# Nanobody design against a BrnT family toxin

Target, a BrnT family toxin from Hyphomicrobiales (possibly one domain of it): MAQRRRRTSRSTALAFETAARVFADPFVLIEQDRIEGGEQRWQALGSVDGLAILLVAHTVYEVIRIISARKADPRERRRYEEEL

Starting nanobody, numbered sequentially along the chain rather than by an antibody scheme: QVQLQESGGGLVMTGGSLRLSCAVSGRTSYLSGSAWFRQAPGKEREFVSGMSYSDGSTYSADSVKDRFTISRDKTKNTVYLQMNSLKPEDTAVYYCAAKRNPFLEDYSDPSNYAYWGQGTQVTVSS

This is the structural model for those sequences.
Amino acid sequence: MAQRRRRTSRSTALAFETAARVFADPFVLIEQDRIEGGEQRWQALGSVDGLAILLVAHTVYEVIRIISARKADPRERRRYEEEL
Amino acid sequence: QVQLQESGGGLVMTGGSLRLSCAVSGRTSYLSGSAWFRQAPGKEREFVSGMSYSDGSTYSADSVKDRFTISRDKTKNTVYLQMNSLKPEDTAVYYCAAKRNPFLEDYSDPSNYAYWGQGTQVTVSS
Repeated sequence: MAQRRRRTSRSTALAFETAARVFADPFVLIEQDRIEGGEQRWQALGSVDGLAILLVAHTVYEVIRIISARKADPRERRRYEEEL
Repeated sequence: QVQLQESGGGLVMTGGSLRLSCAVSGRTSYLSGSAWFRQAPGKEREFVSGMSYSDGSTYSADSVKDRFTISRDKTKNTVYLQMNSLKPEDTAVYYCAAKRNPFLEDYSDPSNYAYWGQGTQVTVSS
């Protein structure tokens, strides 16, 4: 499965490697966020290895470009679990 | 939060046709595609045909691509498999599957599907 991570202004490759695994979650939730600078931003709420749930901000042109990633807060985690 | 229920299986003669239905209920707005898989006794589950909801593209295994057509009625939340020119080797339990993650682009990989039905038996006799 072709999912390419592209570094733009971020320095930590390990954090983005972990964040990219969210896009392998069959139960990922993808929602529109906002348009910023003419670019549609999305949020992916997904699980990594069944242990951590992450919120990953990203864009999509021909490939996914990760903007940021953090652990889901309790409300986001509950939303993910309710949509399983 | 999504349930799939197949129907329409049965016994049919070689050369005949069947249409399988997969009723999809629950939180369907997050789904990005669907597929049919089948499993004959003693064999691995294999991909039959799949469909992307975003652009309507379809994908089929070579063994069925001229004979089987996947389609969807979005208003009824139902996915179909039209099976024509059936052969004894098409005998199997047919499973409907639904995917959420649009970035898992290999429709033939069963691990990419979040939800599965219970299956419906198709038996093609000589």

Every structure and effect described here comes from a computed prediction, and none has been confirmed by experiment.

## Trial 1: Tyr30 to His

Changing Tyr30 to His in the binder's CDR1 is expected to make little difference. The tyrosine rests against target Leu29 and hydrogen bonds to target Glu31, whereas the smaller histidine only grazes those residues and target Glu83. Losing the hydrogen bond carries no clear cost, which suggests that it contributes little. The starting design remains the parent, the design on which the next mutation is made.

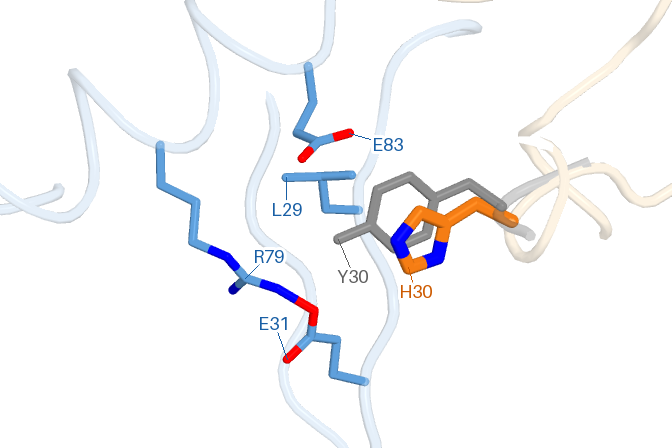
Tyr30 to His, with the old side chain in gray, the new one in orange and target Leu29, Glu31, Arg79 and Glu83 in blue. The close-ups each come from a single predicted structure, whose polar contacts are dashed; the text counts only contacts that most of the models share.

## Trial 2: Glu105 to Gln

Glu105 to Gln, in CDR3, is expected to be neutral. The mutation removes a negative charge while preserving the shape of the side chain. Neither residue holds a lasting contact with the target, so the charge appears to matter little here. The parent keeps Glu105.

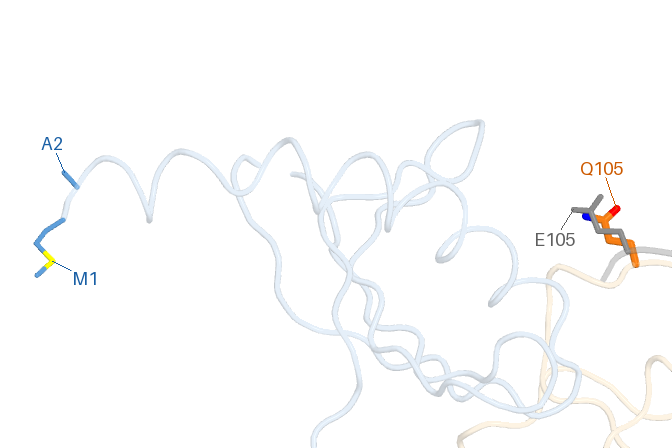
Glu105 to Gln, shown with target Met1 and Ala2.

## Trial 3: Ser111 to Thr

With Ser111 to Thr in CDR3, no real change is expected. Serine only brushes target Pro26, and threonine does the same. Its extra methyl group apparently finds no surface to cover, and the mutation is not kept.

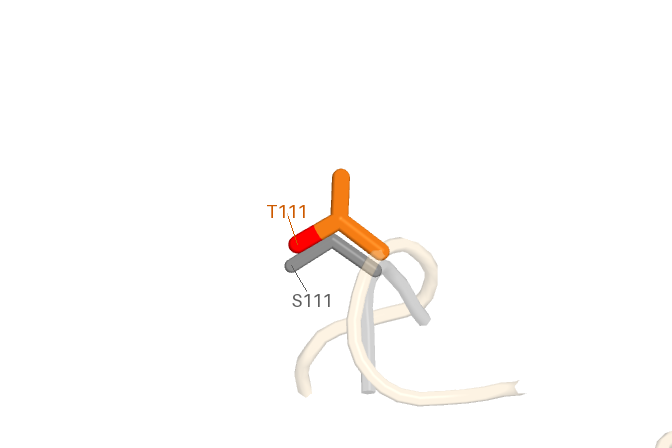
Ser111 to Thr, with no target residue near enough to be drawn.

## Trial 4: Ser111 to Tyr

The larger substitution of Ser111 to Tyr is expected neither to help nor to hurt. Even an aromatic ring makes only glancing contact with target Pro26, as though this position lies at the fringe of the interface. Elsewhere, binder Phe103 now meets target Met1 and binder Glu105 hydrogen bonds to its backbone. Chain ends are often mobile, which may be why these additions bring no clear benefit. Ser111 stays.

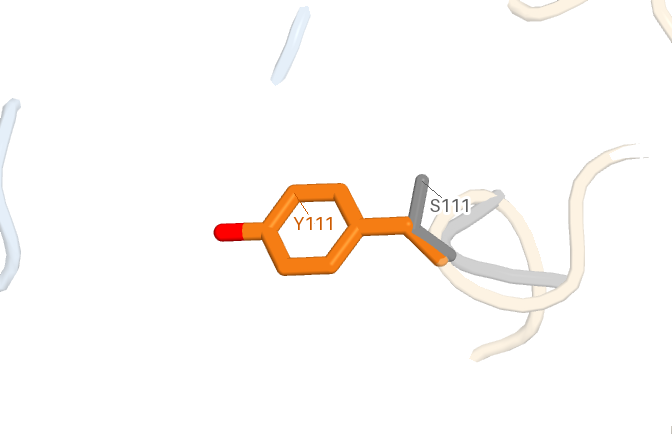
Ser111 to Tyr, with no target residue close enough to appear.

## Trial 5: Arg100 to Val

Replacing Arg100 with Val in CDR3 is expected to help. The arginine lies against target Phe27 and hydrogen bonds to the backbone of target Phe27 and Glu83. Valine can form neither bond and only lightly touches target Pro26, Phe27 and Val28. Binder Gln1 also shifts, trading a backbone hydrogen bond with target Leu84 for one with Glu83, and binder Tyr115 loses its contact with Leu84.

The contacts alone do not explain the gain. One possibility is that a compact, nonpolar side chain suits this hydrophobic target loop better than a long, charged one, which is costly to immobilize and strip of water. The Val100 design becomes the parent.

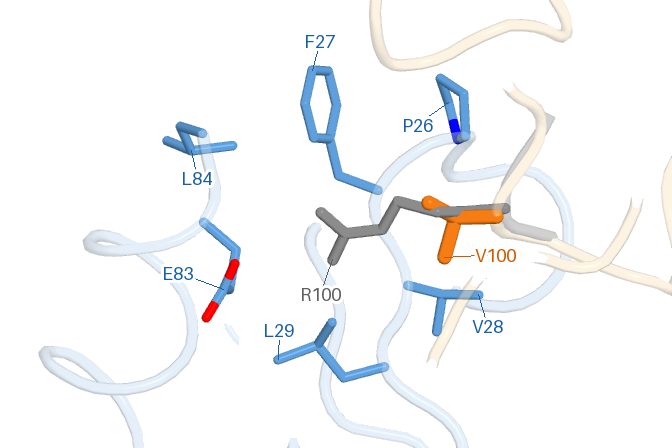
Arg100 to Val, shown with target Pro26, Phe27, Val28, Leu29, Glu83 and Leu84.

## Trial 6: Ala114 to Leu

Ala114 to Leu, in CDR3, is expected to hurt badly. In the parent, the alanine's methyl group sits against target Phe27. With leucine, the complex can no longer be placed reliably, so there are no new contacts to interpret. The likely cause is a lack of room beside the target's ring, even for a side chain of suitably hydrophobic character. Ala114 is retained.

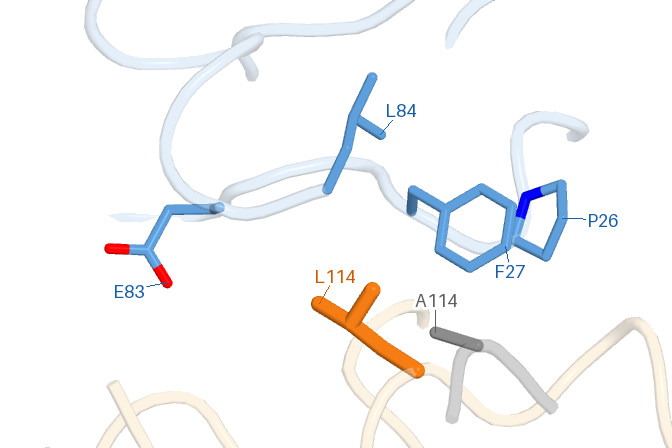
Ala114 to Leu, shown with target Pro26, Phe27, Glu83 and Leu84.

## Trial 7: Tyr30 to Leu

Tyr30 to Leu, in CDR1, is expected to help. The tyrosine contacts target Leu29 and Glu31 and hydrogen bonds to the latter. Leucine gives up Glu31, keeps Leu29 and settles against target Glu83. Binder Gln1 also gains a hydrogen bond to the backbone of target Leu84.

Histidine lost the same bond to Glu31 but made only faint contacts in return. The comparison suggests that this position benefits from a snug nonpolar fit, here against Leu29 and perhaps the aliphatic part of Glu83. Leu30 joins Val100 in the new parent.

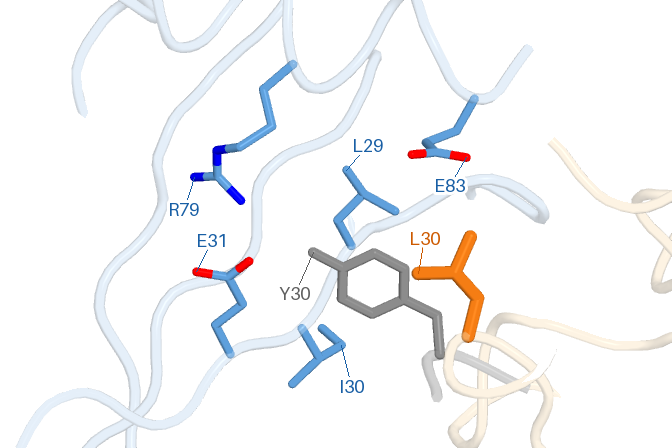
Tyr30 to Leu, shown with target Leu29, Ile30, Glu31, Arg79 and Glu83.

## Trial 8: Val100 to Ala

Trimming Val100 to Ala is expected to hurt. Valine skims target Pro26, Phe27 and Val28, while alanine retains only a faint contact with Pro26. Binder Gln1 also stops resting against target Leu84.

Light as its contacts are, valine may fill useful space or steady the CDR3 loop through its branched shape. Since it is favored over both arginine and alanine, a moderate nonpolar volume seems to suit the position. The parent keeps Val100.

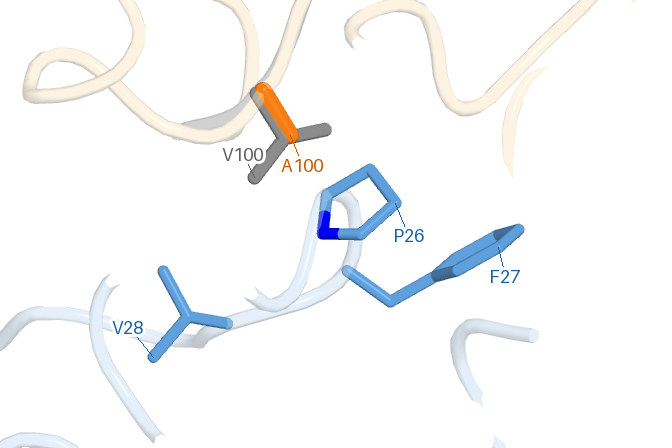
Val100 to Ala, shown with target Pro26, Phe27 and Val28.

## Trial 9: Tyr113 to Pro

For Tyr113 to Pro, in CDR3, the expected effect is negligible. Both residues lie just within reach of target Pro26, and the neighboring binder Ala114 picks up a contact with that proline after the mutation. The tyrosine ring seems to offer the target little, and the loop appears to tolerate a more restricted backbone here. The mutation is not carried forward.

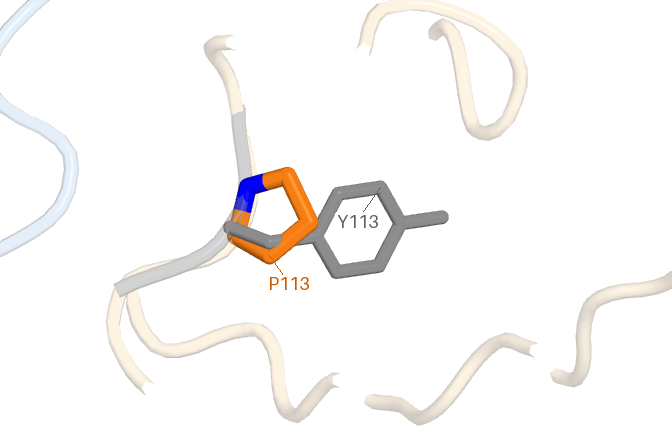
Tyr113 to Pro, with no target residue within drawing distance.

## Trial 10: Pro110 to Glu

Pro110 to Glu, also in CDR3, is expected to leave the design much as it is. Neither residue engages the target in a consistent way. Exchanging a rigid ring for a flexible, charged side chain is probably tolerated because the position lies outside the contact surface. The parent is unchanged.

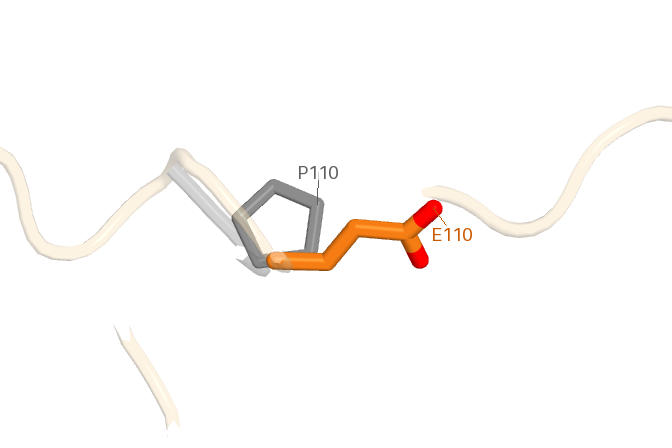
Pro110 to Glu, with no target residue close enough to show.

## Trial 11: Ala114 to Ser

Mutating Ala114 to Ser is expected to hurt. Serine preserves alanine's contact with target Phe27 and adds a hydrogen bond to the backbone of target Pro26. That bond may not repay the cost of taking a hydroxyl out of water and fitting it into a tight spot beside an aromatic ring. An additional hydrogen bond does not by itself make a better design, and Ala114 stays.

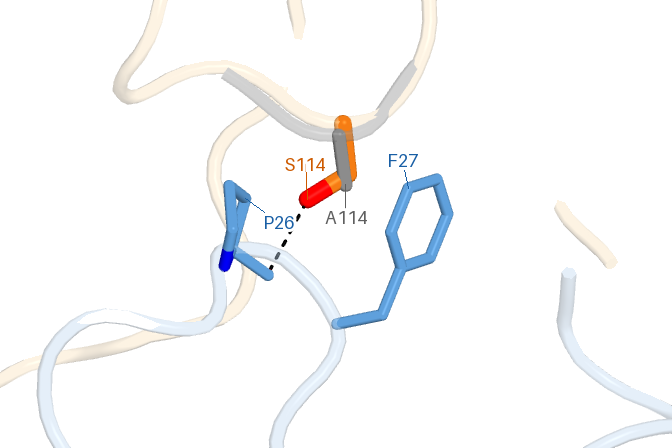
Ala114 to Ser, shown with target Pro26 and Phe27.

## Trial 12: Ala114 to Asn

Ala114 to Asn is expected to hurt severely. In place of alanine's close fit against target Phe27, the prediction yields no dependable arrangement of the two proteins. Asparagine and leucine differ in polarity but have similar shapes and fare similarly, while the smaller serine does less harm. Size therefore looks like the main constraint, with polarity a possible further penalty. The parent retains alanine.

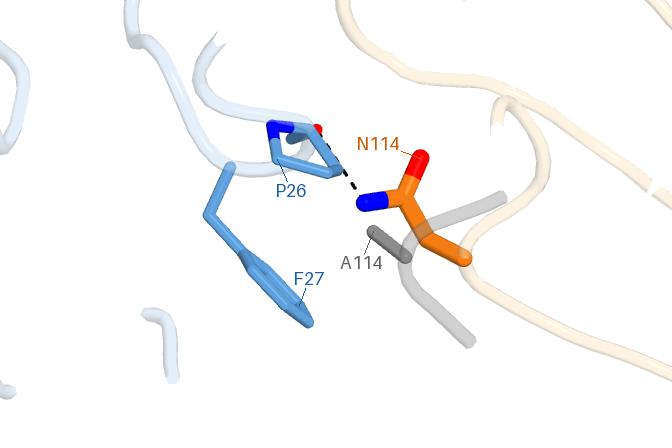
Ala114 to Asn, shown with target Pro26 and Phe27.

## Trial 13: Ser111 to Pro

No appreciable effect is expected from Ser111 to Pro. Like the serine it replaces, proline only just reaches target Pro26. Serine, threonine, tyrosine and proline all perform about equally here despite their differences in size and flexibility, which points to a permissive position at the edge of the site. Ser111 remains in the parent.

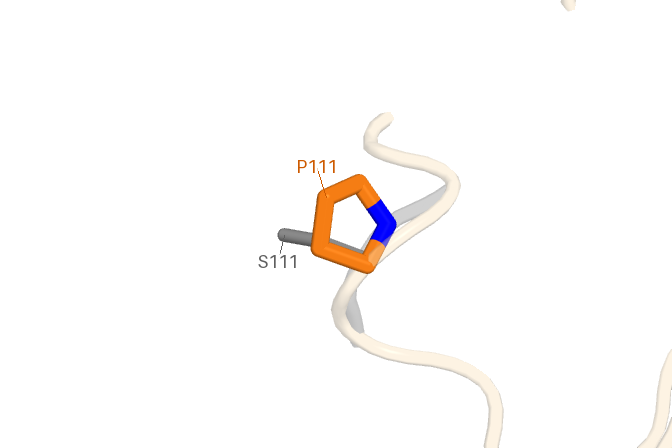
Ser111 to Pro, with no target residue near enough to be included.

## Trial 14: Arg27 to Gly

Arg27 to Gly, in CDR1, is expected to hurt. The arginine lies along target Glu83, in a helix near the end of the chain, and forms a salt bridge with it. Glycine has no side chain and makes no lasting contact. The lost charge pairing and surface contact are the likeliest causes, although glycine may also loosen the loop. Arg27 is kept.

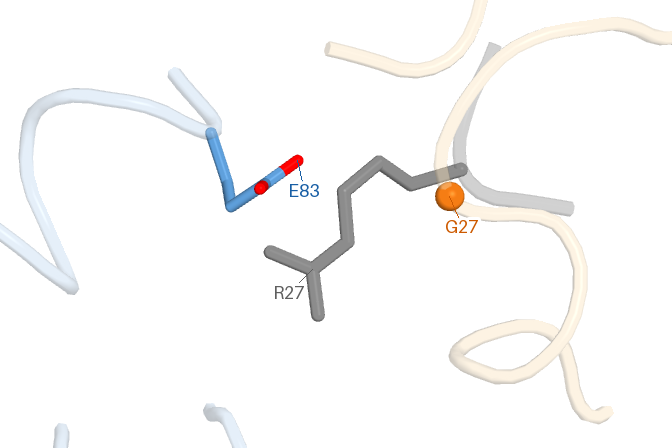
Arg27 to Gly, shown with target Glu83.

## Trial 15: Tyr115 to Ser

Changing Tyr115 to Ser, at the end of CDR3, is expected to hurt considerably. The tyrosine sits against target Phe27 and hydrogen bonds to the backbone of target Glu83, linking two parts of the site that are distant in sequence. Serine also carries a hydroxyl but is apparently too short to engage either residue. A new backbone-to-backbone hydrogen bond between binder Gln1 and target Glu83 does not compensate. The parent keeps Tyr115.

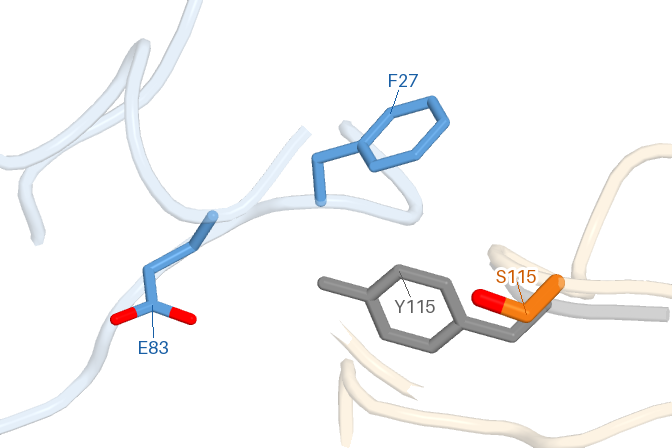
Tyr115 to Ser, shown with target Phe27 and Glu83.

## Trial 16: Leu104 to His

Leu104 to His, in CDR3, is expected to hurt a great deal. Leucine covers target Ala24 and Pro26, a nonpolar patch where a helix gives way to a loop. Histidine keeps no stable contact with the target, probably because its flat, polar ring is a poor match for that surface. Binder Pro102 gains a contact with target Ile30, but this does not offset the loss. Leu104 stays.

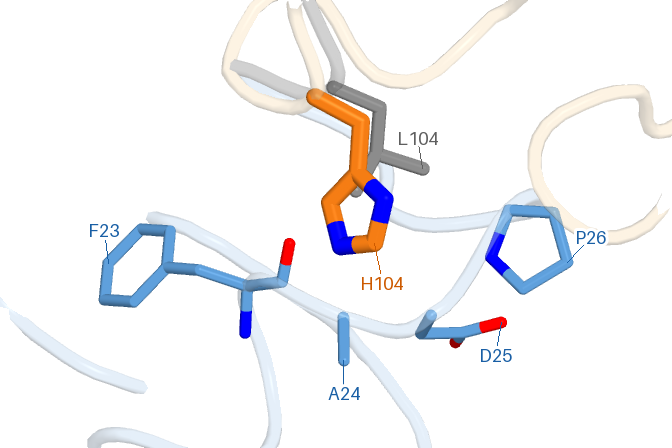
Leu104 to His, shown with target Phe23, Ala24, Asp25 and Pro26.

## Trial 17: Phe103 to Tyr

Phe103 to Tyr, in CDR3, is expected to help. The phenylalanine nestles among target Phe23, Ile30, Val60 and Ile64, a hydrophobic cluster formed by a helix and nearby strands. Tyrosine preserves all of those contacts and also reaches target His58, forming a hydrogen bond with it.

The likely advantage is that the hydroxyl finds a polar partner while the ring keeps its nonpolar surroundings. Binder Pro102 also gains contact with target Ile30, though that occurred with His104 too and so is not a sign of improvement by itself. Tyr103 is carried forward.

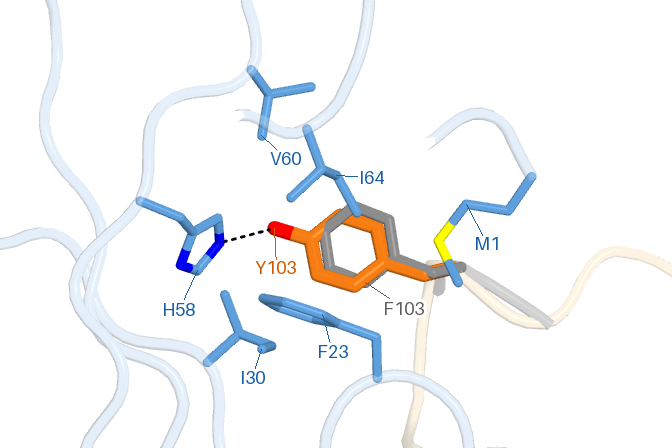
Phe103 to Tyr, shown with target Met1, Phe23, Ile30, His58, Val60 and Ile64.

## The final design

The best design combines Tyr30 to Leu, Arg100 to Val and Phe103 to Tyr. Together these mutations are expected to help greatly relative to the starting nanobody, and the interface is predicted with confidence.

Final sequence: QVQLQESGGGLVMTGGSLRLSCAVSGRTSLLSGSAWFRQAPGKEREFVSGMSYSDGSTYSADSVKDRFTISRDKTKNTVYLQMNSLKPEDTAVYYCAAKVNPYLEDYSDPSNYAYWGQGTQVTVSS

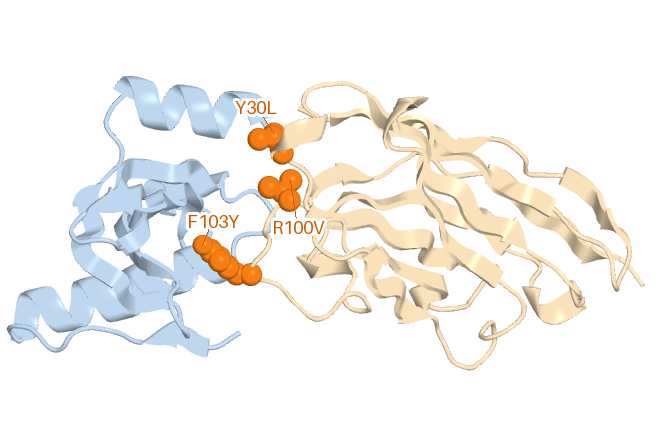
The whole final complex, with the target in pale blue, the binder in pale orange and the side chains that differ from the start as orange spheres.

## What this target wants from a binder

The predictions favor a CDR3 that fits closely over the target's nonpolar surface from Phe23 to Ile30. At binder position 103 they favor tyrosine, whose ring occupies the hydrophobic cluster while it hydrogen bonds to target His58. Position 104 suits a nonpolar side chain such as leucine over target Ala24 and Pro26. Around target Phe27, they favor a compact valine at binder position 100, a residue as small as alanine at 114, and a tyrosine at 115 that also reaches the backbone of target Glu83.

In CDR1, the predictions favor arginine at position 27 to pair with target Glu83, and leucine at 30 against target Leu29 and Glu83. Binder Asn101 hydrogen bonds to the backbone of target Phe23 and Asp25, binder Pro102 meets target Ile30, and binder Gln1 holds target Glu83 and Leu84. These binder residues were never mutated, so their importance is untested.

The changes predicted to hurt most are added bulk at binder position 114, a polar ring at 104 and loss of the aromatic side chain at 115. Serine at 114, alanine at 100 and glycine at 27 are also best avoided, while the mutations tried at 105, 110, 111 and 113 make little difference. Overall, the predictions favor nonpolar side chains of the right size, with polar groups placed where they find a partner without disturbing that fit.